User: The surface the binder covers is a largely helical patch, with a little strand and loop, on a probable nicotinate-nucleotide adenylyltransferase from an Omnitrophica bacterium.

Target sequence: MKRIGILGGTFNPIHIGHLMIAQAVLEKFNLDKVVFVPACLPPHKSGRGLIAAEHRLRMVRLAVRGNRHLEVSSFEIAKGGKSYSVDTVRYFRRRYPGTKLFFIIGSDHIVKLHTWRDIREVVKMASFVAVYRPGFKTIRSKIRVKSMIIPGVHTSSSDIRRRLVAGKTVKHLIPENVLRYIRKHKLYRLNKT

Starting minibinder, 63 residues: SRLEELRRKIAKASRRVFRIFEKADRAEDRKRLRKLLKEARKAYKKLQKLEREYERAAEEAAN

Here is the predicted structure of the unmutated complex.
């Protein structure tokens, strides 16, 4: 039975922390692949400061290029609107019948996981995997969640955006081909009137 | 039967959706990608419409 991880995120931009999570989950749960699923519009965000979904999709594709165990799906972007996990899991369930699906989340989502749209249906279709930073205690949830700790580089897309605006280096925080893409398309710059 | 016809249409629509998404996931040209994303969205909406229709028909048959 093929084993597939689903790693959702805004990826604004994708960074080395995302790639580290994917690799760790591949190994821990013996997955055949991890599919990155960029959000069109995250359900909890207004979209302010969010670059176009096509750019985010292309940057993720660049970041995973050359790794046969990492793939990208345009599903949430093509579907449009706010991205809900139930829609994504249903799509993957239908797309990959007879596979075991692992839905990968950061530990910060566990407290409110029970409030996710159609969560009872989602847990029947996929196993949740919560990723913790070292030193964080596991969080109890009414929803069954597999846990793992990943040695962490504390990298966030917000920090990367702030550094790019300030003209600071992001060399070791994102893949080089993603940085070249950001510069070519003048992303994450201050708007000029 | 109505349910069988809808099930067959859903299977066909699903295959079309997956085919378009696979092309979009591999498209390297930005203009081609944008076109494929529009096609994928349209195909997915049609699939969702068929699935809603099936759910209604199945519920009516159960009554």
């Amino acid at each position: 039975m093929k084993r597939i991880g689903i790693l959702g995120g805004t990826f604004n931009p994708i960074h080395i922390g995302h790639l580290m999570i994917a690799q760790a989950v591949l190994e821990k749960f013996n997955l055949d692949k991890v599919v990155f699923v960029p959000a069109c519009l995250p359900p909890h965000k207004s979209g302010r400061g969010l670059i176009a979904a096509e750019h985010r999709l292309r940057m993720v594709r660049l970041a995973v290029r050359g790794n046969r165990h990492l793939e990208v799906s345009s599903f949430e972007i093509a579907k449009g609107g706010k991205s809900y996990s139930v829609d994504t899991v249903r799509y993957f369930r239908r797309r990959y019948p007879g596979t075991k699906l692992f839905f990968i989340i950061g530990s910060d989502h566990i407290v409110k996981l029970h409030t996710w749209r159609d969560i009872r249906e989602v847990v029947k279709m996929a196993s949740f995997v919560a990723v913790y930073r070292p030193g964080f205690k596991t969080i109890r949830s009414k929803i069954r969640v597999k846990s793992m700790i990943i040695p962490g580089v504390h990298t966030s897309s917000s920090d990367i955006r702030r550094r790019l605006v300030a003209g600071k280096t992001v060399k070791h925080l994102i893949p080089e081909n993603v940085l070249r893409y950001i510069r070519k398309h003048k992303l994450y710059r201050l708007n000029k009137t | 039967s109505r349910l069988e016809e809808l099930r067959r249409k859903i299977a066909k629509a699903s295959r079309r959706v997956f085919r378009i998404f696979e092309k979009a996931d591999r498209a390297e040209d930005r203009k081609r990608l944008r076109k494929l994303l529009k096609e994928a969205r349209k195909a997915y909406k049609k699939l969702q419409k068929l699935e809603r229709e099936y759910e209604r028909a199945a519920e009516e048959a159960a009554n």

What kind of evidence is there?

Model: All structures and binding effects here are computational predictions, with no experimental measurements behind them.

User: The first round puts F21M and A24R into the binder's first helix. What happens?

Model: The predicted effect is negative. Neither the start nor the variant has a reliable placement on the target, so contacts cannot explain it. The start remains the current lead.

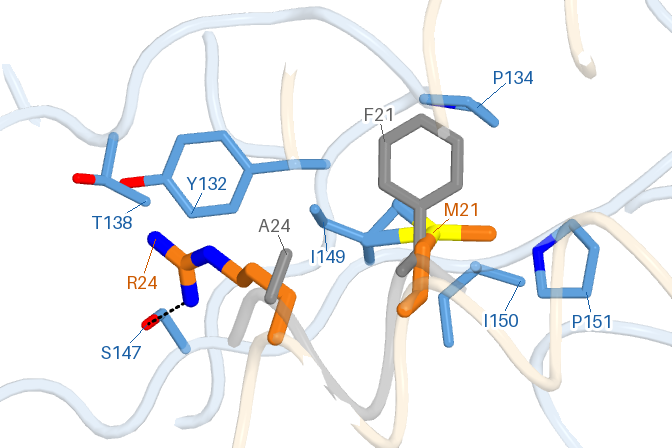
F21M and A24R appear near target Y132, P134 and I149, with the old binder overlaid on the new pose (old side chains gray, new ones orange, target residues blue). Each close-up shows one of several predicted models, with close polar atoms joined by dashes; the description keeps to bonds found in a majority of the models.

User: What about R34E and Y44N in the second helix?

Model: Predicted affinity falls. The pair reverses a charge and removes an aromatic ring, but with the placement still uncertain, neither change can be tied to a contact. Both are dropped.

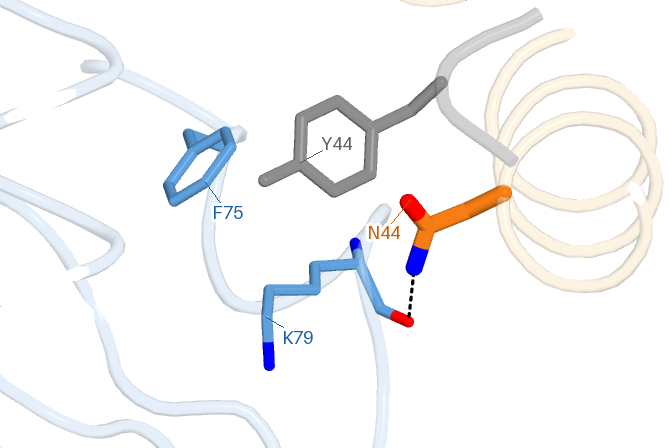
Y44N is shown with target F75 and K79.

User: And F21Y with L37Q?

Model: They are predicted to impair binding. Both make a hydrophobic side chain more polar, though again there is no dependable interface to interpret. The start stays.

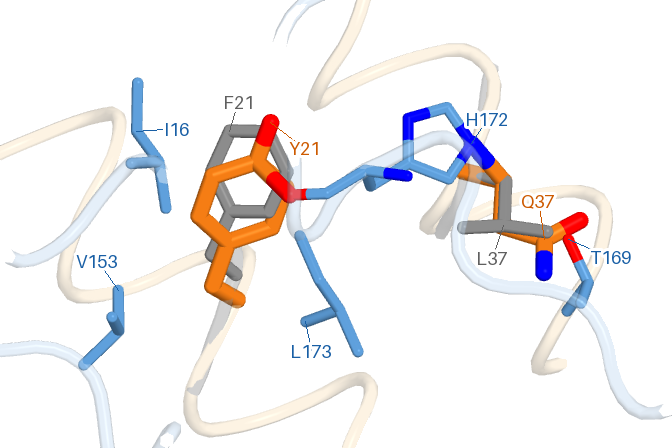
F21Y and L37Q are drawn near target I16, H172 and L173, with the old binder overlaid on the new pose.

User: How do S1G, R30S and R41K fare?

Model: Together they are predicted to stabilize the complex, and the binder now has a credible position. Its S30 hydrogen-bonds to target R58, its K41 rests against target A78, and its G1 makes no lasting contact. Removing an arginine near R58 may relieve repulsion, but no mutation is tested alone. All three enter the current lead.

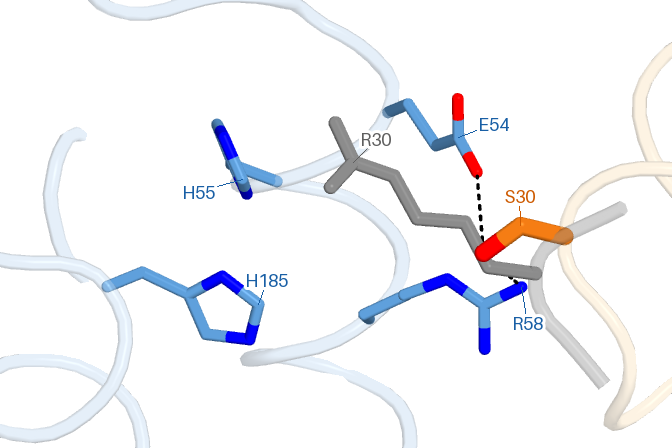
R30S is shown among target E54, H55, R58 and H185.

User: What does E51D do?

Model: Predicted affinity rises sharply. Both glutamate and aspartate form a salt bridge with target R94, so the contacts do not explain the size of the gain. Aspartate is one methylene shorter and may hold the same pairing with less flexibility. D51 is carried forward.

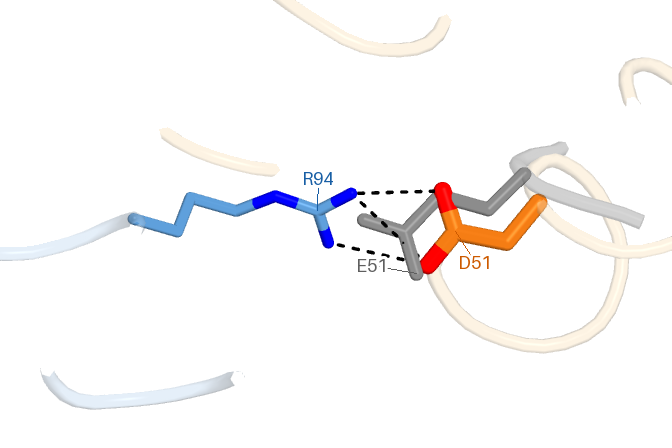
E51D is shown beside target R94.

User: And F18R?

Model: It is predicted to destabilize the complex. The binder's phenylalanine lies against target Y91, R94 and R95, whose ring and aliphatic stems offer nonpolar surface. Arginine gives up that packing and brings a positive charge close to R95, probably a double cost. F18 stays.

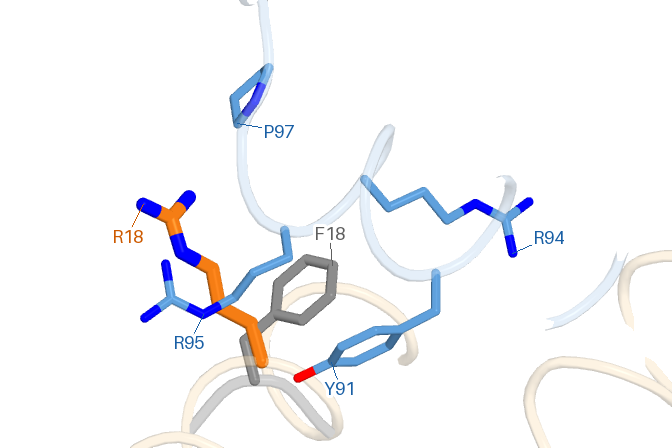
F18R is shown with target Y91, R94, R95 and P97.

User: What follows from L33H, R34K and K41I?

Model: The predicted effect is strongly negative. In the current lead, L33 and R34 both touch target E54, R34 also forms a salt bridge with it, and K41 meets target A78. The variant cannot be placed reliably, and the blame cannot be divided among the mutations. None is kept.

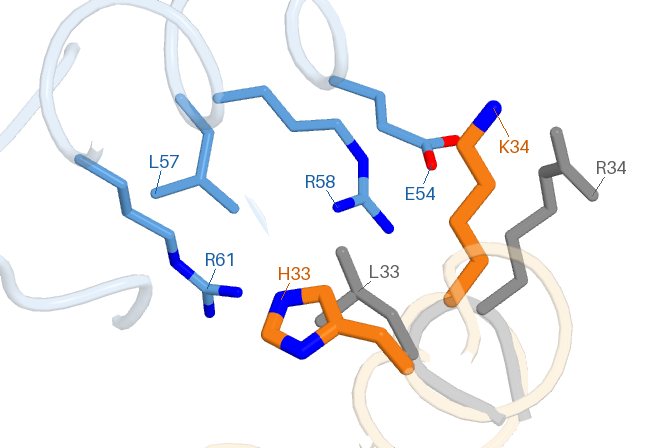
L33H and R34K appear near target E54, L57, R58 and R61, with the variant overlaid on the earlier pose.

User: What about R34F by itself?

Model: This is predicted to impair binding. Arginine supplies both packing and an opposite charge to target E54, whereas phenylalanine finds no steady partner. The single change suggests that this position needs the long, positive side chain, and R34 stays.

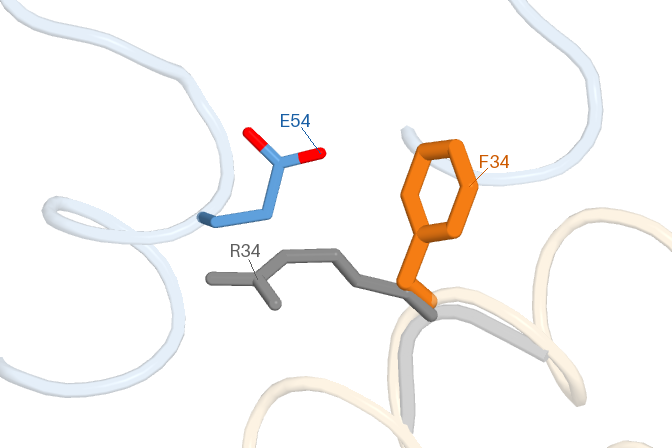
R34F is shown with target E54.

User: How about F18I with L37M?

Model: The pair is predicted to improve binding. I18 keeps the packing against target R94 and R95 but leaves target Y91, which binder V17 now touches. M37 meets target A78, as leucine does. Binder D25 gains contact with target S73, while binder K41 loses its packing on A78. The helices may be settling differently, though neither mutation can take sole credit. Both join the current lead.

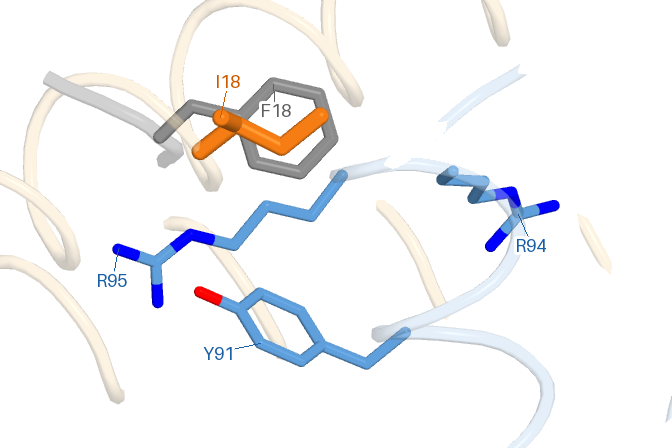
F18I is shown with target Y91, R94 and R95.

User: What do D29P and S30L do?

Model: Predicted affinity falls steeply. Binder position 29 only grazes target R58, before and after. L30 trades serine's hydrogen bond to R58 for packing against it and target E54, and binder L33 picks up target L57. The added packing may be a poor substitute for the polar bond, or proline may strain the loop. Both are discarded.

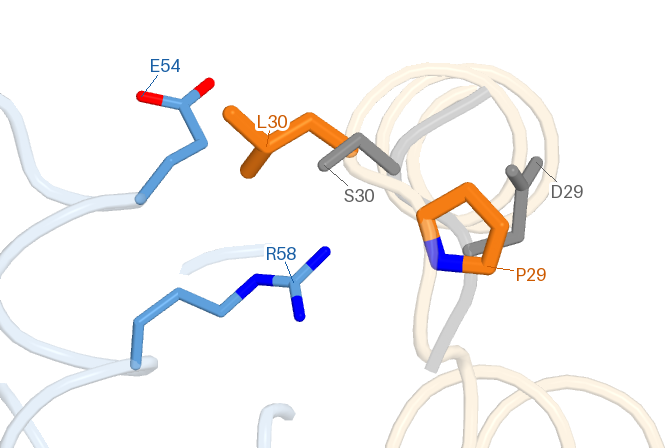
S30L and D29P are shown with target E54 and R58.

User: And S14Q with R34K?

Model: They are predicted to destabilize the complex greatly. Q14 presses against target R94, which serine only brushes. K34 keeps the positive charge but loses the salt bridge and packing with target E54, perhaps because lysine has less reach. Binder A24 also loses its backbone hydrogen bond to target R61, and binder L47 its contact with R94. Either mutation could be responsible, and neither is kept.

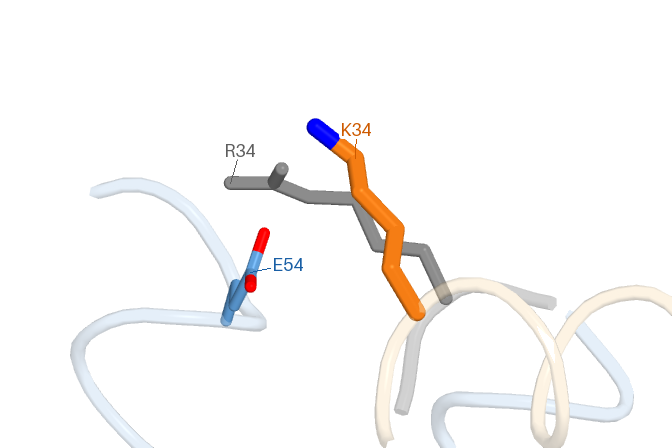
R34K is shown with target E54.

User: What happens with I18F, K41R and D51E?

Model: The predicted effect is negative and large. F18 regains target Y91, and E51 still pairs with target R94. R41 packs against target A78 and hydrogen-bonds to its backbone, where lysine hardly touches. Binder M37 also reaches target I77. However, binder R34 loses its packing with target E54, and binder L47 with R94. Undoing the favorable E51D plausibly contributes, but is not isolated here. The current lead stands.

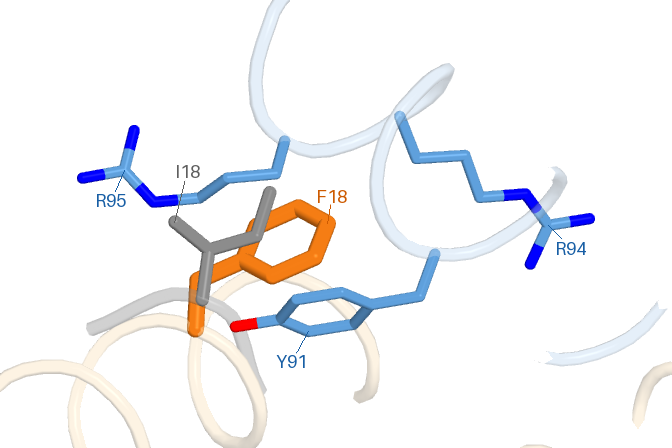
I18F is shown with target Y91, R94 and R95.

User: What about D25T and K41W?

Model: These are predicted to impair binding severely, and the binder's placement becomes uncertain. Its D25 sits against target S73 and hydrogen-bonds to both the backbone and side chain of target S74. Threonine may be unable to reproduce that arrangement. Tryptophan could also crowd target A78 and K79, which K41 only skims. Both are dropped.

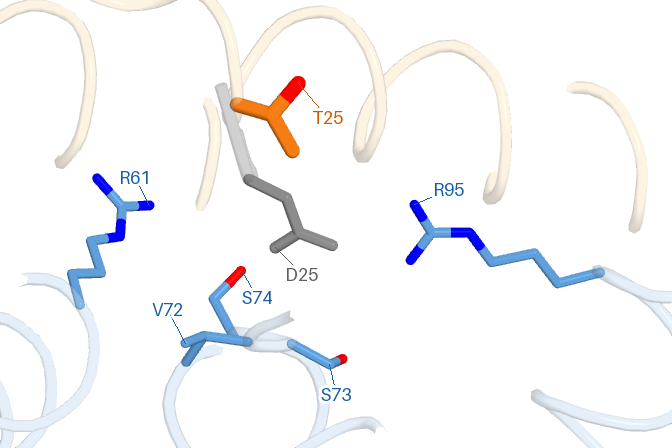
D25T appears near target R61, V72, S73, S74 and R95, with the variant overlaid on the earlier pose.

User: And E22F with D25R?

Model: Predicted affinity drops a long way, again with no reliable placement. The binder gives up E22, which lies against target R95, and D25, which bonds to target S74. Replacing two acids and adding an arginine near a basic surface probably harms the charge match, though their separate effects are unknown. Neither is kept.

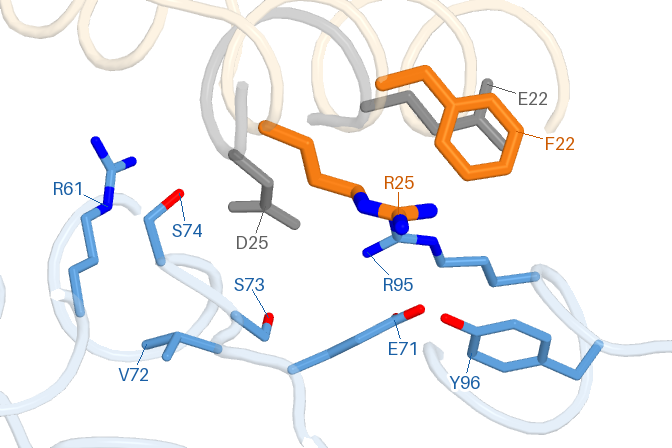
D25R and E22F appear near target R61, S73, S74 and R95, with the variant overlaid on the earlier pose.

User: How do S14Y and D29Q fare?

Model: They are predicted to destabilize the complex substantially. Q29 loses aspartate's faint contact with target R58. Y14 packs against target R94, but binder L47 and D51 lose their packing and salt bridge with that arginine. L47 also loses this contact in the S14Q variant, so larger side chains at 14 may displace R94's other partners, although both rounds include a second mutation. The current lead is unchanged.

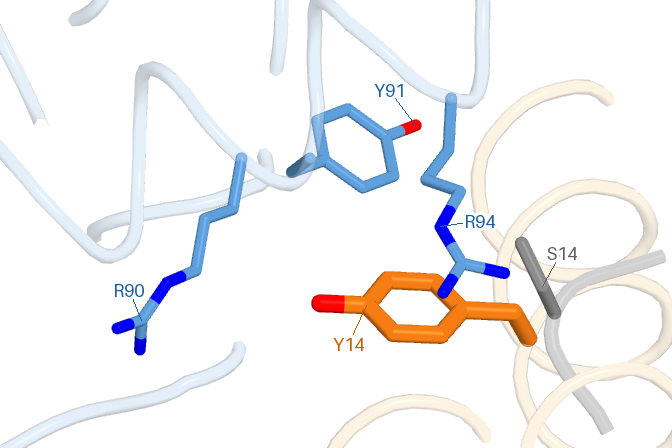
S14Y is shown with target R90, Y91 and R94.

User: Which design is best overall?

Model: The one from round nine, carrying S1G, F18I, R30S, L37M, R41K and E51D. It is predicted to bind far better than the start, with a well-defined modelled interface.

Final sequence: GRLEELRRKIAKASRRVIRIFEKADRAEDSKRLRKLMKEAKKAYKKLQKLDREYERAAEEAAN

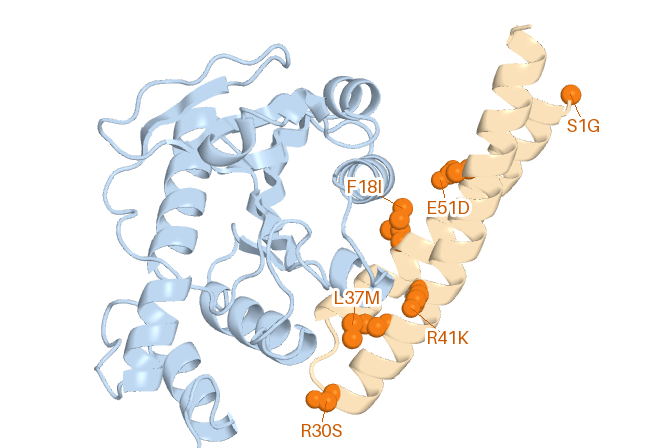
The whole final complex is shown with the target pale blue, the binder pale orange and side chains that differ from the start as orange spheres.

User: So what does this target want from a binder?

Model: The predictions favor a hydrophobic core bordered by well-placed polar groups. Binder V17, I18, F21, M37, Y44 and L47 cover target F75, A78 and Y91 and the side chains of K79, R94 and R95, although most of these binder positions are not tested individually.

The clearest predicted preferences, from single mutations, are aspartate over glutamate at binder 51 for target R94, arginine over phenylalanine at 34 for target E54, and a nonpolar residue over arginine at 18. Combined mutations more tentatively favor aspartate at 25 for target S74, a small hydrogen-bonding residue at 30 for target R58, and small serine at 14. The modelled interface also uses backbone hydrogen bonds from binder A24, A27 and E28 to target R61 and R58, and a salt bridge from binder E55 to target R90, despite target E121 nearby.

The predictions argue against positive charge beside target R95, against replacing R34, probably even with lysine, and against bulk that gains a new contact at the expense of established polar ones.